# Side-chain substitutions in a minibinder against glutathione S-transferase kappa 1

The target was glutathione S-transferase kappa 1.

Target sequence: MSRRKVLELFYDVVSPYSWLGFEVICRYRNIWNVDVRLRPGFLGGIMQASGNSPPAMVPKKGAYMGKDLARLAEFYEVPLRQPSDFYQVVIKKGSLSAMRFVTAVEMSHPEFLEKVSRELWMRIWSEDKDITEPDSILEVSVYVALFGMVNG

Starting binder sequence: SDEEDRREVERFLKKAEGYPIAARISLVDDDGRVLAALYILRNYEGDDLYMNVYSPDDEIDEELLALAKEIAVAFAIDKAYIHVGNLYDD

Co-folded model of the target and the binder:
Amino acid sequence: MSRRKVLELFYDVVSPYSWLGFEVICRYRNIWNVDVRLRPGFLGGIMQASGNSPPAMVPKKGAYMGKDLARLAEFYEVPLRQPSDFYQVVIKKGSLSAMRFVTAVEMSHPEFLEKVSRELWMRIWSEDKDITEPDSILEVSVYVALFGMVNG
Amino acid sequence: SDEEDRREVERFLKKAEGYPIAARISLVDDDGRVLAALYILRNYEGDDLYMNVYSPDDEIDEELLALAKEIAVAFAIDKAYIHVGNLYDD
Repeated sequence: MSRRKVLELFYDVVSPYSWLGFEVICRYRNIWNVDVRLRPGFLGGIMQASGNSPPAMVPKKGAYMGKDLARLAEFYEVPLRQPSDFYQVVIKKGSLSAMRFVTAVEMSHPEFLEKVSRELWMRIWSEDKDITEPDSILEVSVYVALFGMVNG
Repeated sequence: SDEEDRREVERFLKKAEGYPIAARISLVDDDGRVLAALYILRNYEGDDLYMNVYSPDDEIDEELLALAKEIAVAFAIDKAYIHVGNLYDD
């Protein structure tokens, strides 16, 4: 019986942990001999686990998360930096428009899905740039369509 | 079937709400049918991993389990709890 290993990552670009998981999976896919399938849209920035206080907004958990992210980012050599205004970026603005765009890319041009997702993560979790406005989404799409091979 | 697989994934995604990392490892045949699947959830602290192993034969696929352990290490998961479950029973 011929069997193939498929690894599906379910992700939202608002999550920095999803970015770390994404980069690890992309680097190890040939070592693991897995067919990687990127599945956008399921997490939606939903921070309702603690009711009205998302984990990152609880001071003790937020401080631990910041230290944990910095340690992992250094270990995996991912250029992750926290945004200057976590609440505004993650809670107020979120990622709905970005994830709609990523889902459209998955449906129409799946060959760009990895690059588009990485560029969105770079904007929000490294460069402290917007991912919600139409102009920002256009910049990502133009960059990936014209210069996306830089990750090759 | 494709419809059964879709429903299983939907059930997993409901459980995965609020987890920062959610992944699925599956073995598929030449026709694309899912032969076995294993689900990975990592919480924010990384000190709890919830892995559901779904196998139609009540047995853990050794290849999937070995891969899941490698992935858990790569995700910096300090603890891994492996639960072999039949979706038909609690």

All structures described here were predicted, and every judgement of binding was computed from their interfaces rather than measured.

## The second helix and the central strands

The first mutant carried E70→K in the binder's second helix, where the glutamate had lain against target W32 and hydrogen-bonded to it. The substitution was predicted to make the binder neither tighter nor looser than the starting design. K70 still touched W32 without the hydrogen bond, which suggested that this bond contributed little. The starting design remained the incumbent, the best design so far and the parent of each new mutant.

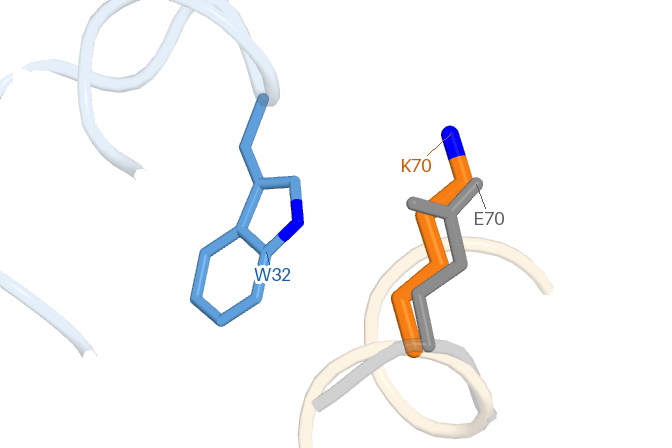
E70→K beside target W32, with the old side chain in gray, the new one in orange and the target in blue. Throughout, dashed lines are the polar contacts of just the one model drawn; only those that persist from model to model count as bonds in the text.

The next mutant combined F12→T in the first helix with L67→M in the second, replacing residues that had contacted target F10 and W32, respectively. This variant was expected to bind far worse. M67 reached target K5 and V34 as well as W32, but T12 had no stable partner, and binder L13 also left F10. Lost aromatic packing was a plausible cause, although neither substitution was tested alone.

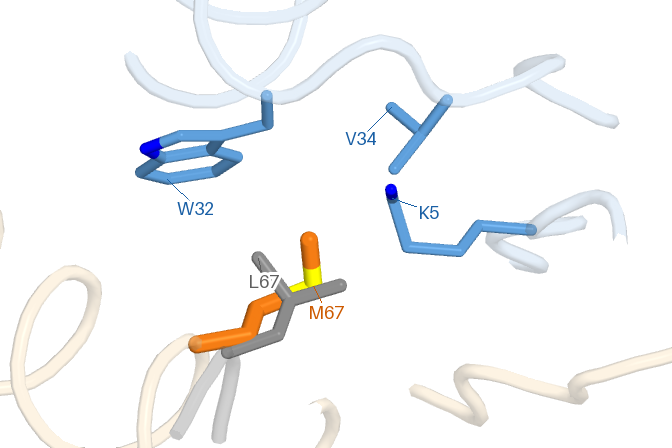
L67→M with target K5, W32 and V34.

L35→Y altered a residue of the second strand that had rested against target R3. Predicted affinity was compromised. The tyrosine found no lasting contact, perhaps because its rigid ring could not fit against the arginine side chain as leucine had.

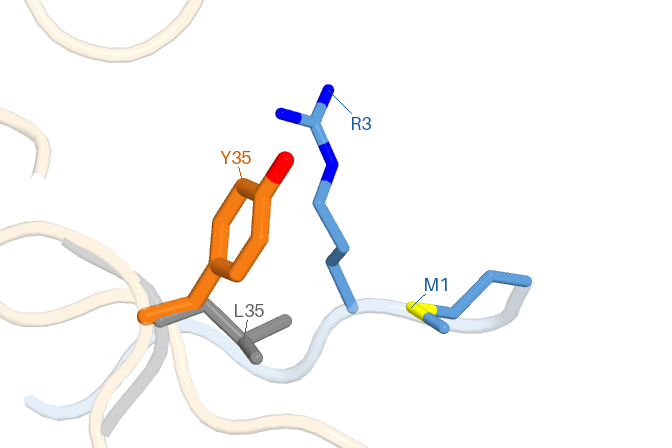
L35→Y near target M1 and R3.

L27→I and Y44→P were introduced together. In the first strand, L27 had touched target R3 and K5; in the second, Y44 had touched target Y17 and M65. The pair was predicted to weaken the interaction. The binder adopted a different pose, with I27 against target K5 and L7 and with P44 disengaged. Proline lacks both an aromatic ring and a backbone NH, so it may have cost packing and strand regularity, but its effect was not isolated.

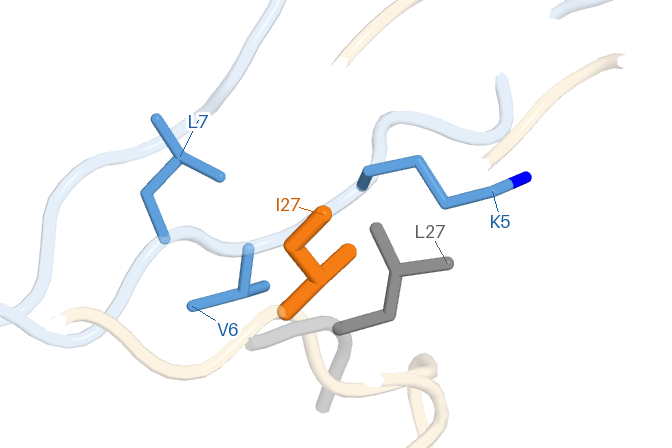
L27→I with target K5, V6 and L7, the old binder superposed on the new pose.

## The paired strand and the loop before it

Binder P20, in the loop preceding the first strand, had contacted target Y17 and formed a backbone hydrogen bond to target S18. For the binder carrying P20→E, modelled association was strongly disfavored relative to the incumbent. E20 only grazed target P55, the pose shifted, and binder V9, F12 and L13 all lost target F10. Glutamate was probably a poor partner for the Y17 ring, leaving the loop less well anchored.

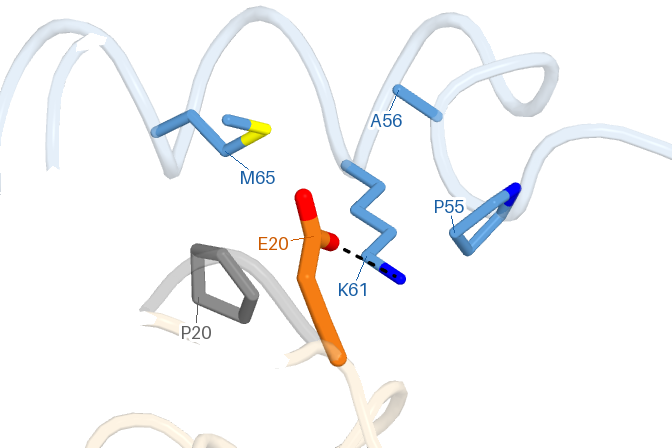
P20→E with target P55, A56, K61 and M65, the old binder superposed on the new pose.

S26→E fell within the first strand, where the serine paired backbone to backbone with target V6. It was predicted to make the binder looser than the incumbent. The backbone bond survived, but the new carboxylate lay close to target E8, and binder R24 no longer packed against that residue. Repulsion between like charges was the simplest explanation.

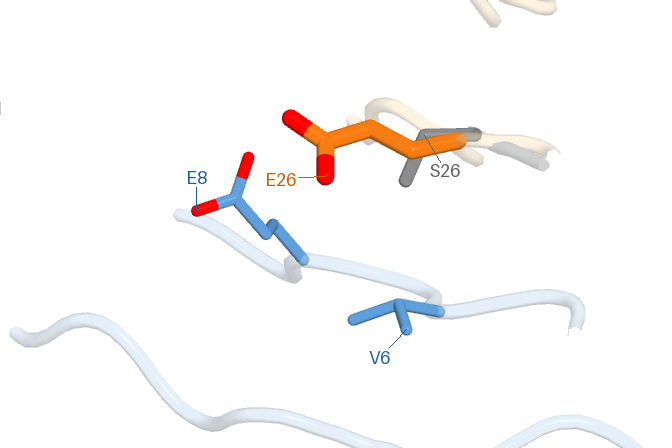
S26→E opposite target V6 and E8.

Another mutant joined A16→Y, at a loop position with no stable target contact, to Y44→W, at the position facing target Y17 and M65. It was predicted to bind worse. W44 kept both partners and added target P55, whereas Y16 engaged nothing, and binder I71 lost target L7. The broader reach of tryptophan was thus not enough to improve the design, and either enlarged side chain could have been at fault.

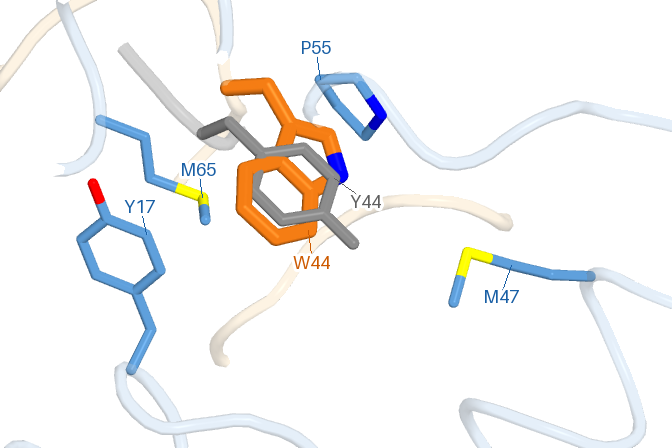
Y44→W among target Y17, M47, P55 and M65.

P20→H was then paired with V28→E. The proline had engaged target Y17 and S18, while the valine, in the first strand, had paired with the backbone of target R4 and leaned on target V6. Predicted affinity was improved, and this mutant became the incumbent, carrying both substitutions forward. H20 stayed against Y17, as glutamate at that position had not. E28 preserved the valine's contacts and added salt bridges to target R4 and R37. Charge complementarity with these arginines was a likely source of the gain, although a contribution from the histidine could not be excluded.

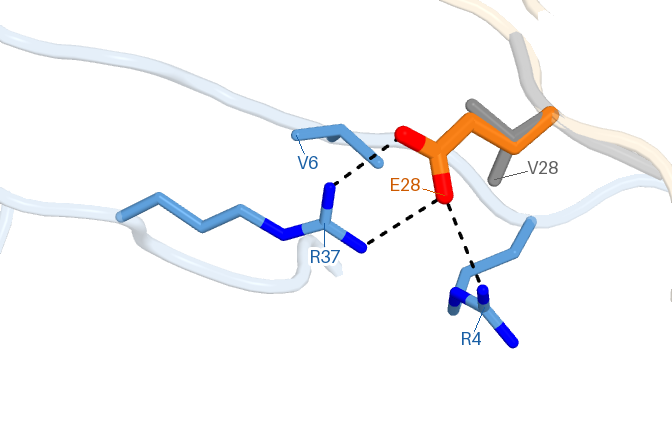
V28→E with target R4, V6 and R37.

I21→W enlarged a residue at the start of the first strand that had touched target Y17. The substitution was computed to weaken the interaction. The indole spread across target L9, Y17, S18, G21 and I25, but binder E28 lost its salt bridge to target R37, and binder D47 came near the like-charged target D68. Accommodating the larger ring may have displaced favorable interactions elsewhere.

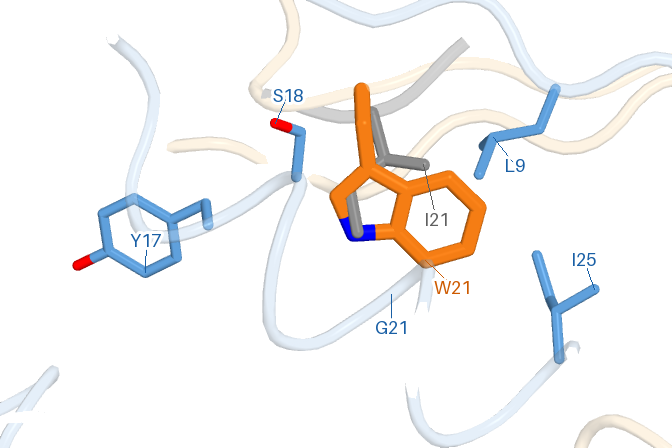
I21→W among target L9, Y17, S18, G21 and I25.

A16→L revisited the loop alanine, which still had no persistent contact with the target. For this mutant, predicted association was heavily disfavored relative to the incumbent. Leucine likewise found no partner, and the contacts did not explain the result. Together with the earlier tyrosine mutant, it hinted that the loop needed a small residue here.

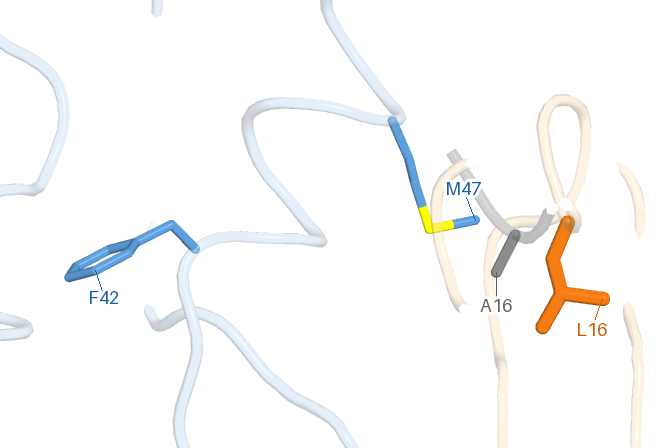
A16→L near target F42 and M47.

F12→Y and R24→M changed the helix residue that lay on target F10 and the strand residue that held target E8 through backbone pairing, packing and a salt bridge. Together they were expected to make the binder looser. In a shifted pose, Y12 was disengaged and M24 paired with target F10, touching both it and target L43. Binder S26 now paired with E8, so the strand had slipped by two residues. The arginine's salt bridge may have helped set the register, though the added hydroxyl on Y12 could also have disturbed the fit.

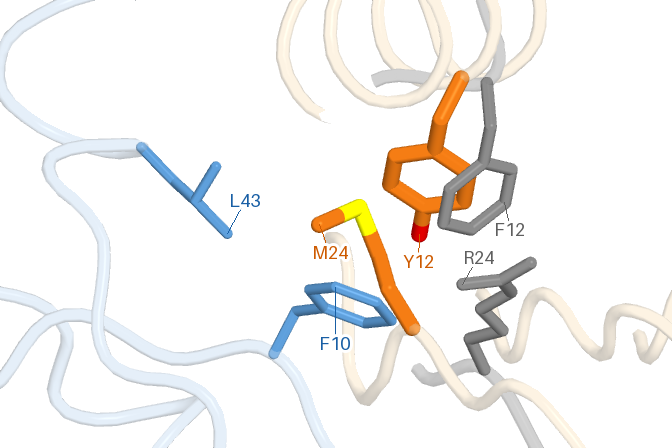
R24→M and F12→Y with target F10 and L43, the old binder superposed on the new pose.

R24→Y and S26→Y placed aromatic rings at the strand positions paired with target E8 and V6. This variant was predicted to bind much worse. The backbone pairing held, and Y26 lay against V6 and E8 while hydrogen-bonding to target R37. Y24, however, reproduced neither the salt bridge nor the packing with E8, a loss for which the new contacts apparently did not compensate. Crowding between the neighboring rings was another possibility.

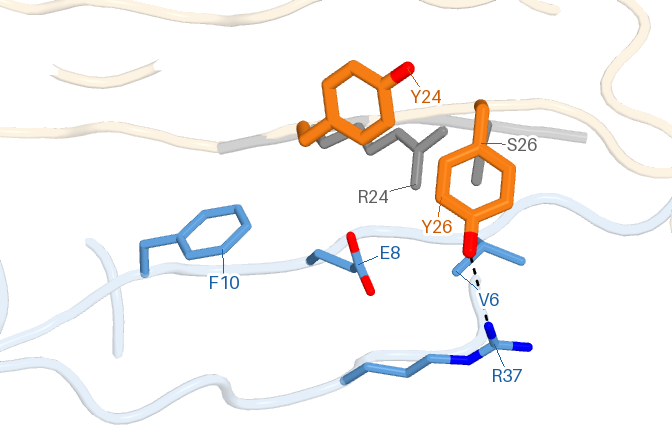
S26→Y and R24→Y with target V6, E8, F10 and R37.

## The hydrophobic face of the second helix

F75→N replaced a binder phenylalanine that had sat against G21 and V24 on a target helix and made a backbone hydrogen bond to target Y76. Predicted affinity was severely compromised. N75 merely brushed target Y17 and G21, the pose shifted, and the binder's first helix came away from target F10. Glycine leaves a hollow on a helix surface that a flat ring can cover, and the small polar amide presumably could not fill it.

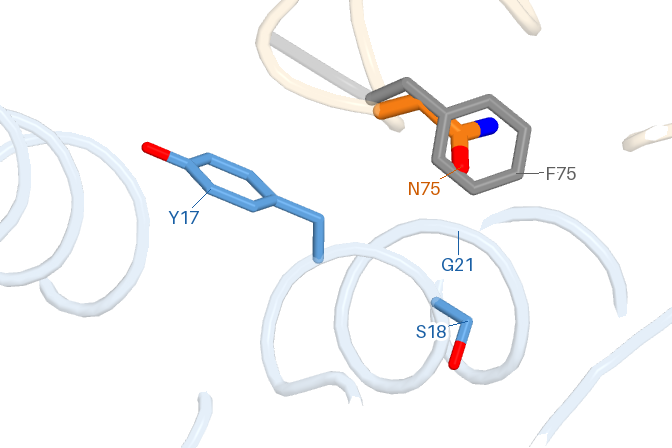
Binder F75→N with target Y17, S18 and G21, the old binder superposed on the new pose.

D29→Q was combined with I71→K. The loop aspartate had been in marginal contact with target S2, and the helical isoleucine had rested on target W32. The combination was predicted to weaken the interaction greatly. Q29 reached target M1 and K71 remained against W32, yet the binder moved and its first helix again lost target F10. A charge on the helix's nonpolar face seemed the likelier cause, though the two effects were not separated.

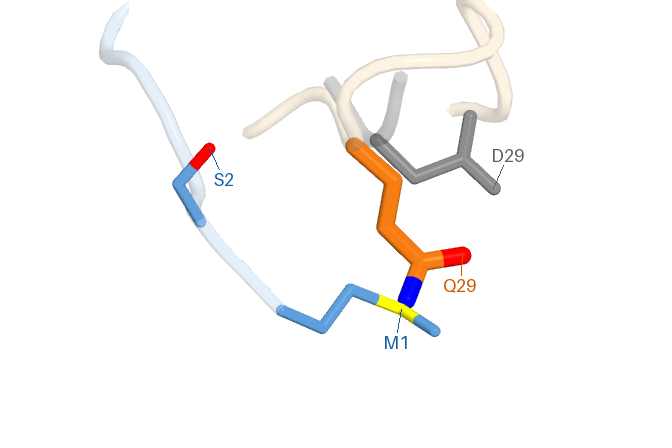
D29→Q beside target M1 and S2.

## The strands and their flanking loops

N43→T altered a residue of the second strand that had no stable contact with the target. For the binder carrying it, predicted association was favored over the incumbent, and the substitution was retained in a new incumbent. T43 made no steady contact either, but binder Y19, I21 and Y44 gained packing against target Y17, G21 and M65, respectively, while the second helix gave up contacts with target V34 and Y76. The benefit appeared to be indirect. Threonine is β-branched and favors strands more than asparagine does, so it may have helped position the neighboring side chains.

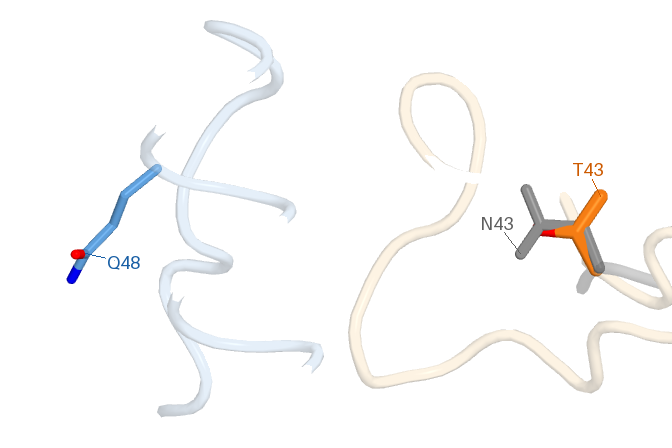
N43→T shown with target Q48.

A23→W and D47→L replaced a first-strand alanine that had only skimmed target L7, E8 and F10 and a loop aspartate that had lain against target Y64. They were predicted to make the binder far looser. W23 pressed against target L7 and L9, but L47 lost Y64, and the backbone hydrogen bond from binder A76 to target R71 disappeared. Either excess bulk beside the strand pairing or the detached loop could have been responsible.

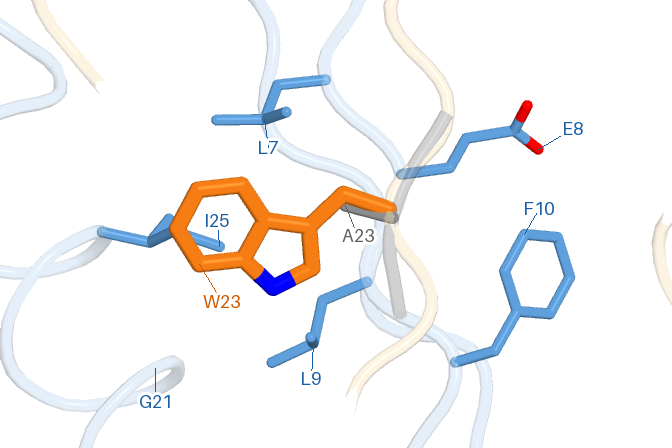
A23→W among target L7, E8, L9, F10, G21 and I25.

R24→Y reappeared alongside Y44→S. In the incumbent, the arginine had formed a salt bridge with target E8 and touched target F10, and the tyrosine had contacted target Y17, Y64 and M65. This variant was expected to bind far worse. The pose shifted, Y24 kept the backbone bond to E8 and the F10 contact without the salt bridge, and S44 held none of the tyrosine's partners. Both losses may have mattered, since serine is short and tyrosine offers no positive charge.

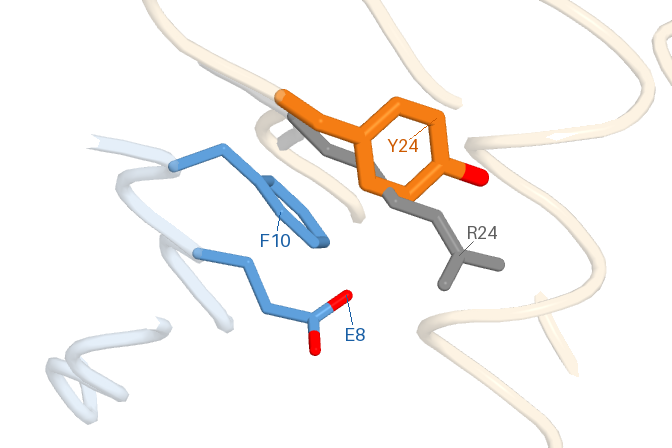
R24→Y with target E8 and F10.

E17→W and D47→S changed two loop residues that had touched target M47 and Y64, respectively. Computed affinity was badly compromised. W17 settled against target I46 and N52 and hydrogen-bonded to target S50, whereas S47 had no stable partner. Binder Y19, A76 and I77 lost contacts with target Y17, R71 and L72, respectively. Both mutants lacking D47 had thus lost its Y64 contact and the A76 bond to R71, which suggested a role for the aspartate without isolating it.

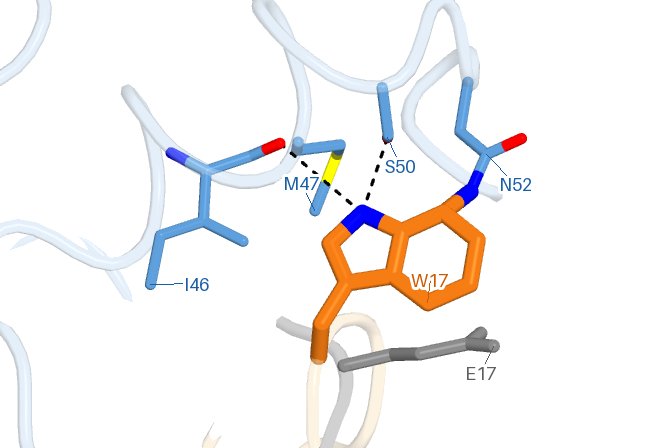
E17→W with target I46, M47, S50 and N52, the old binder superposed on the new pose.

## The interface as a whole

The best design carried P20→H, V28→E and N43→T. It was predicted to bind far better than the starting design, and its interface was modelled with confidence.

Final binder sequence: SDEEDRREVERFLKKAEGYHIAARISLEDDDGRVLAALYILRTYEGDDLYMNVYSPDDEIDEELLALAKEIAVAFAIDKAYIHVGNLYDD

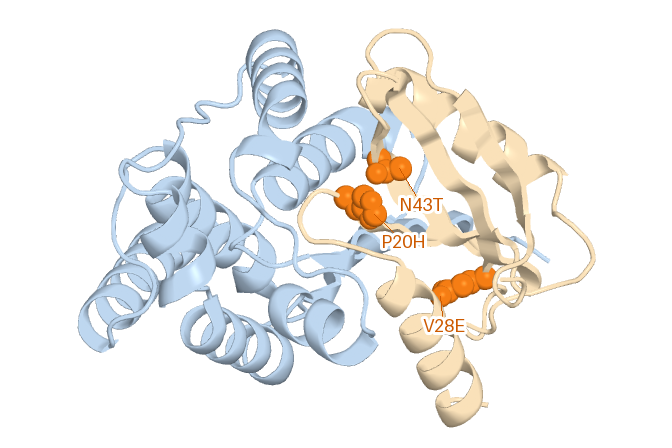
The final complex, with the target in pale blue, the binder in pale orange and the side chains changed by P20→H, V28→E and N43→T as orange spheres.

The predictions favored a binder whose first strand paired through residues 22, 24, 26 and 28 with the backbone of target F10, E8, V6 and R4. The preferred side chains complemented the target's charges: arginine at 24 faced target E8, a small neutral serine sat at 26, and glutamate at 28 lay near target R4 and R37.

Around this strand, the favored design relied on nonpolar packing. Binder V9, F12 and L13 covered target F10, binder L67 and I71 met target W32, and binder L35 lay along target R3. Binder F75 supplied a ring against target V24 and I25, while binder I21 and Y44 both engaged target Y17, the tyrosine also reaching target Y64 and M65. Threonine was preferred to asparagine at binder position 43, histidine was accepted at 20, and either glutamate or lysine served at 70.

Single substitutions in the binder argued against glutamate at 20 or 26, bulkier residues at 16, 21 or 35, and a small polar residue at 75. Paired substitutions argued more tentatively for keeping F12, A23, R24, Y44, D47 and I71. Larger side chains often gained local contacts in mutants that were nevertheless expected to bind worse, so the predictions favored matched charges and an undisturbed strand register over added bulk.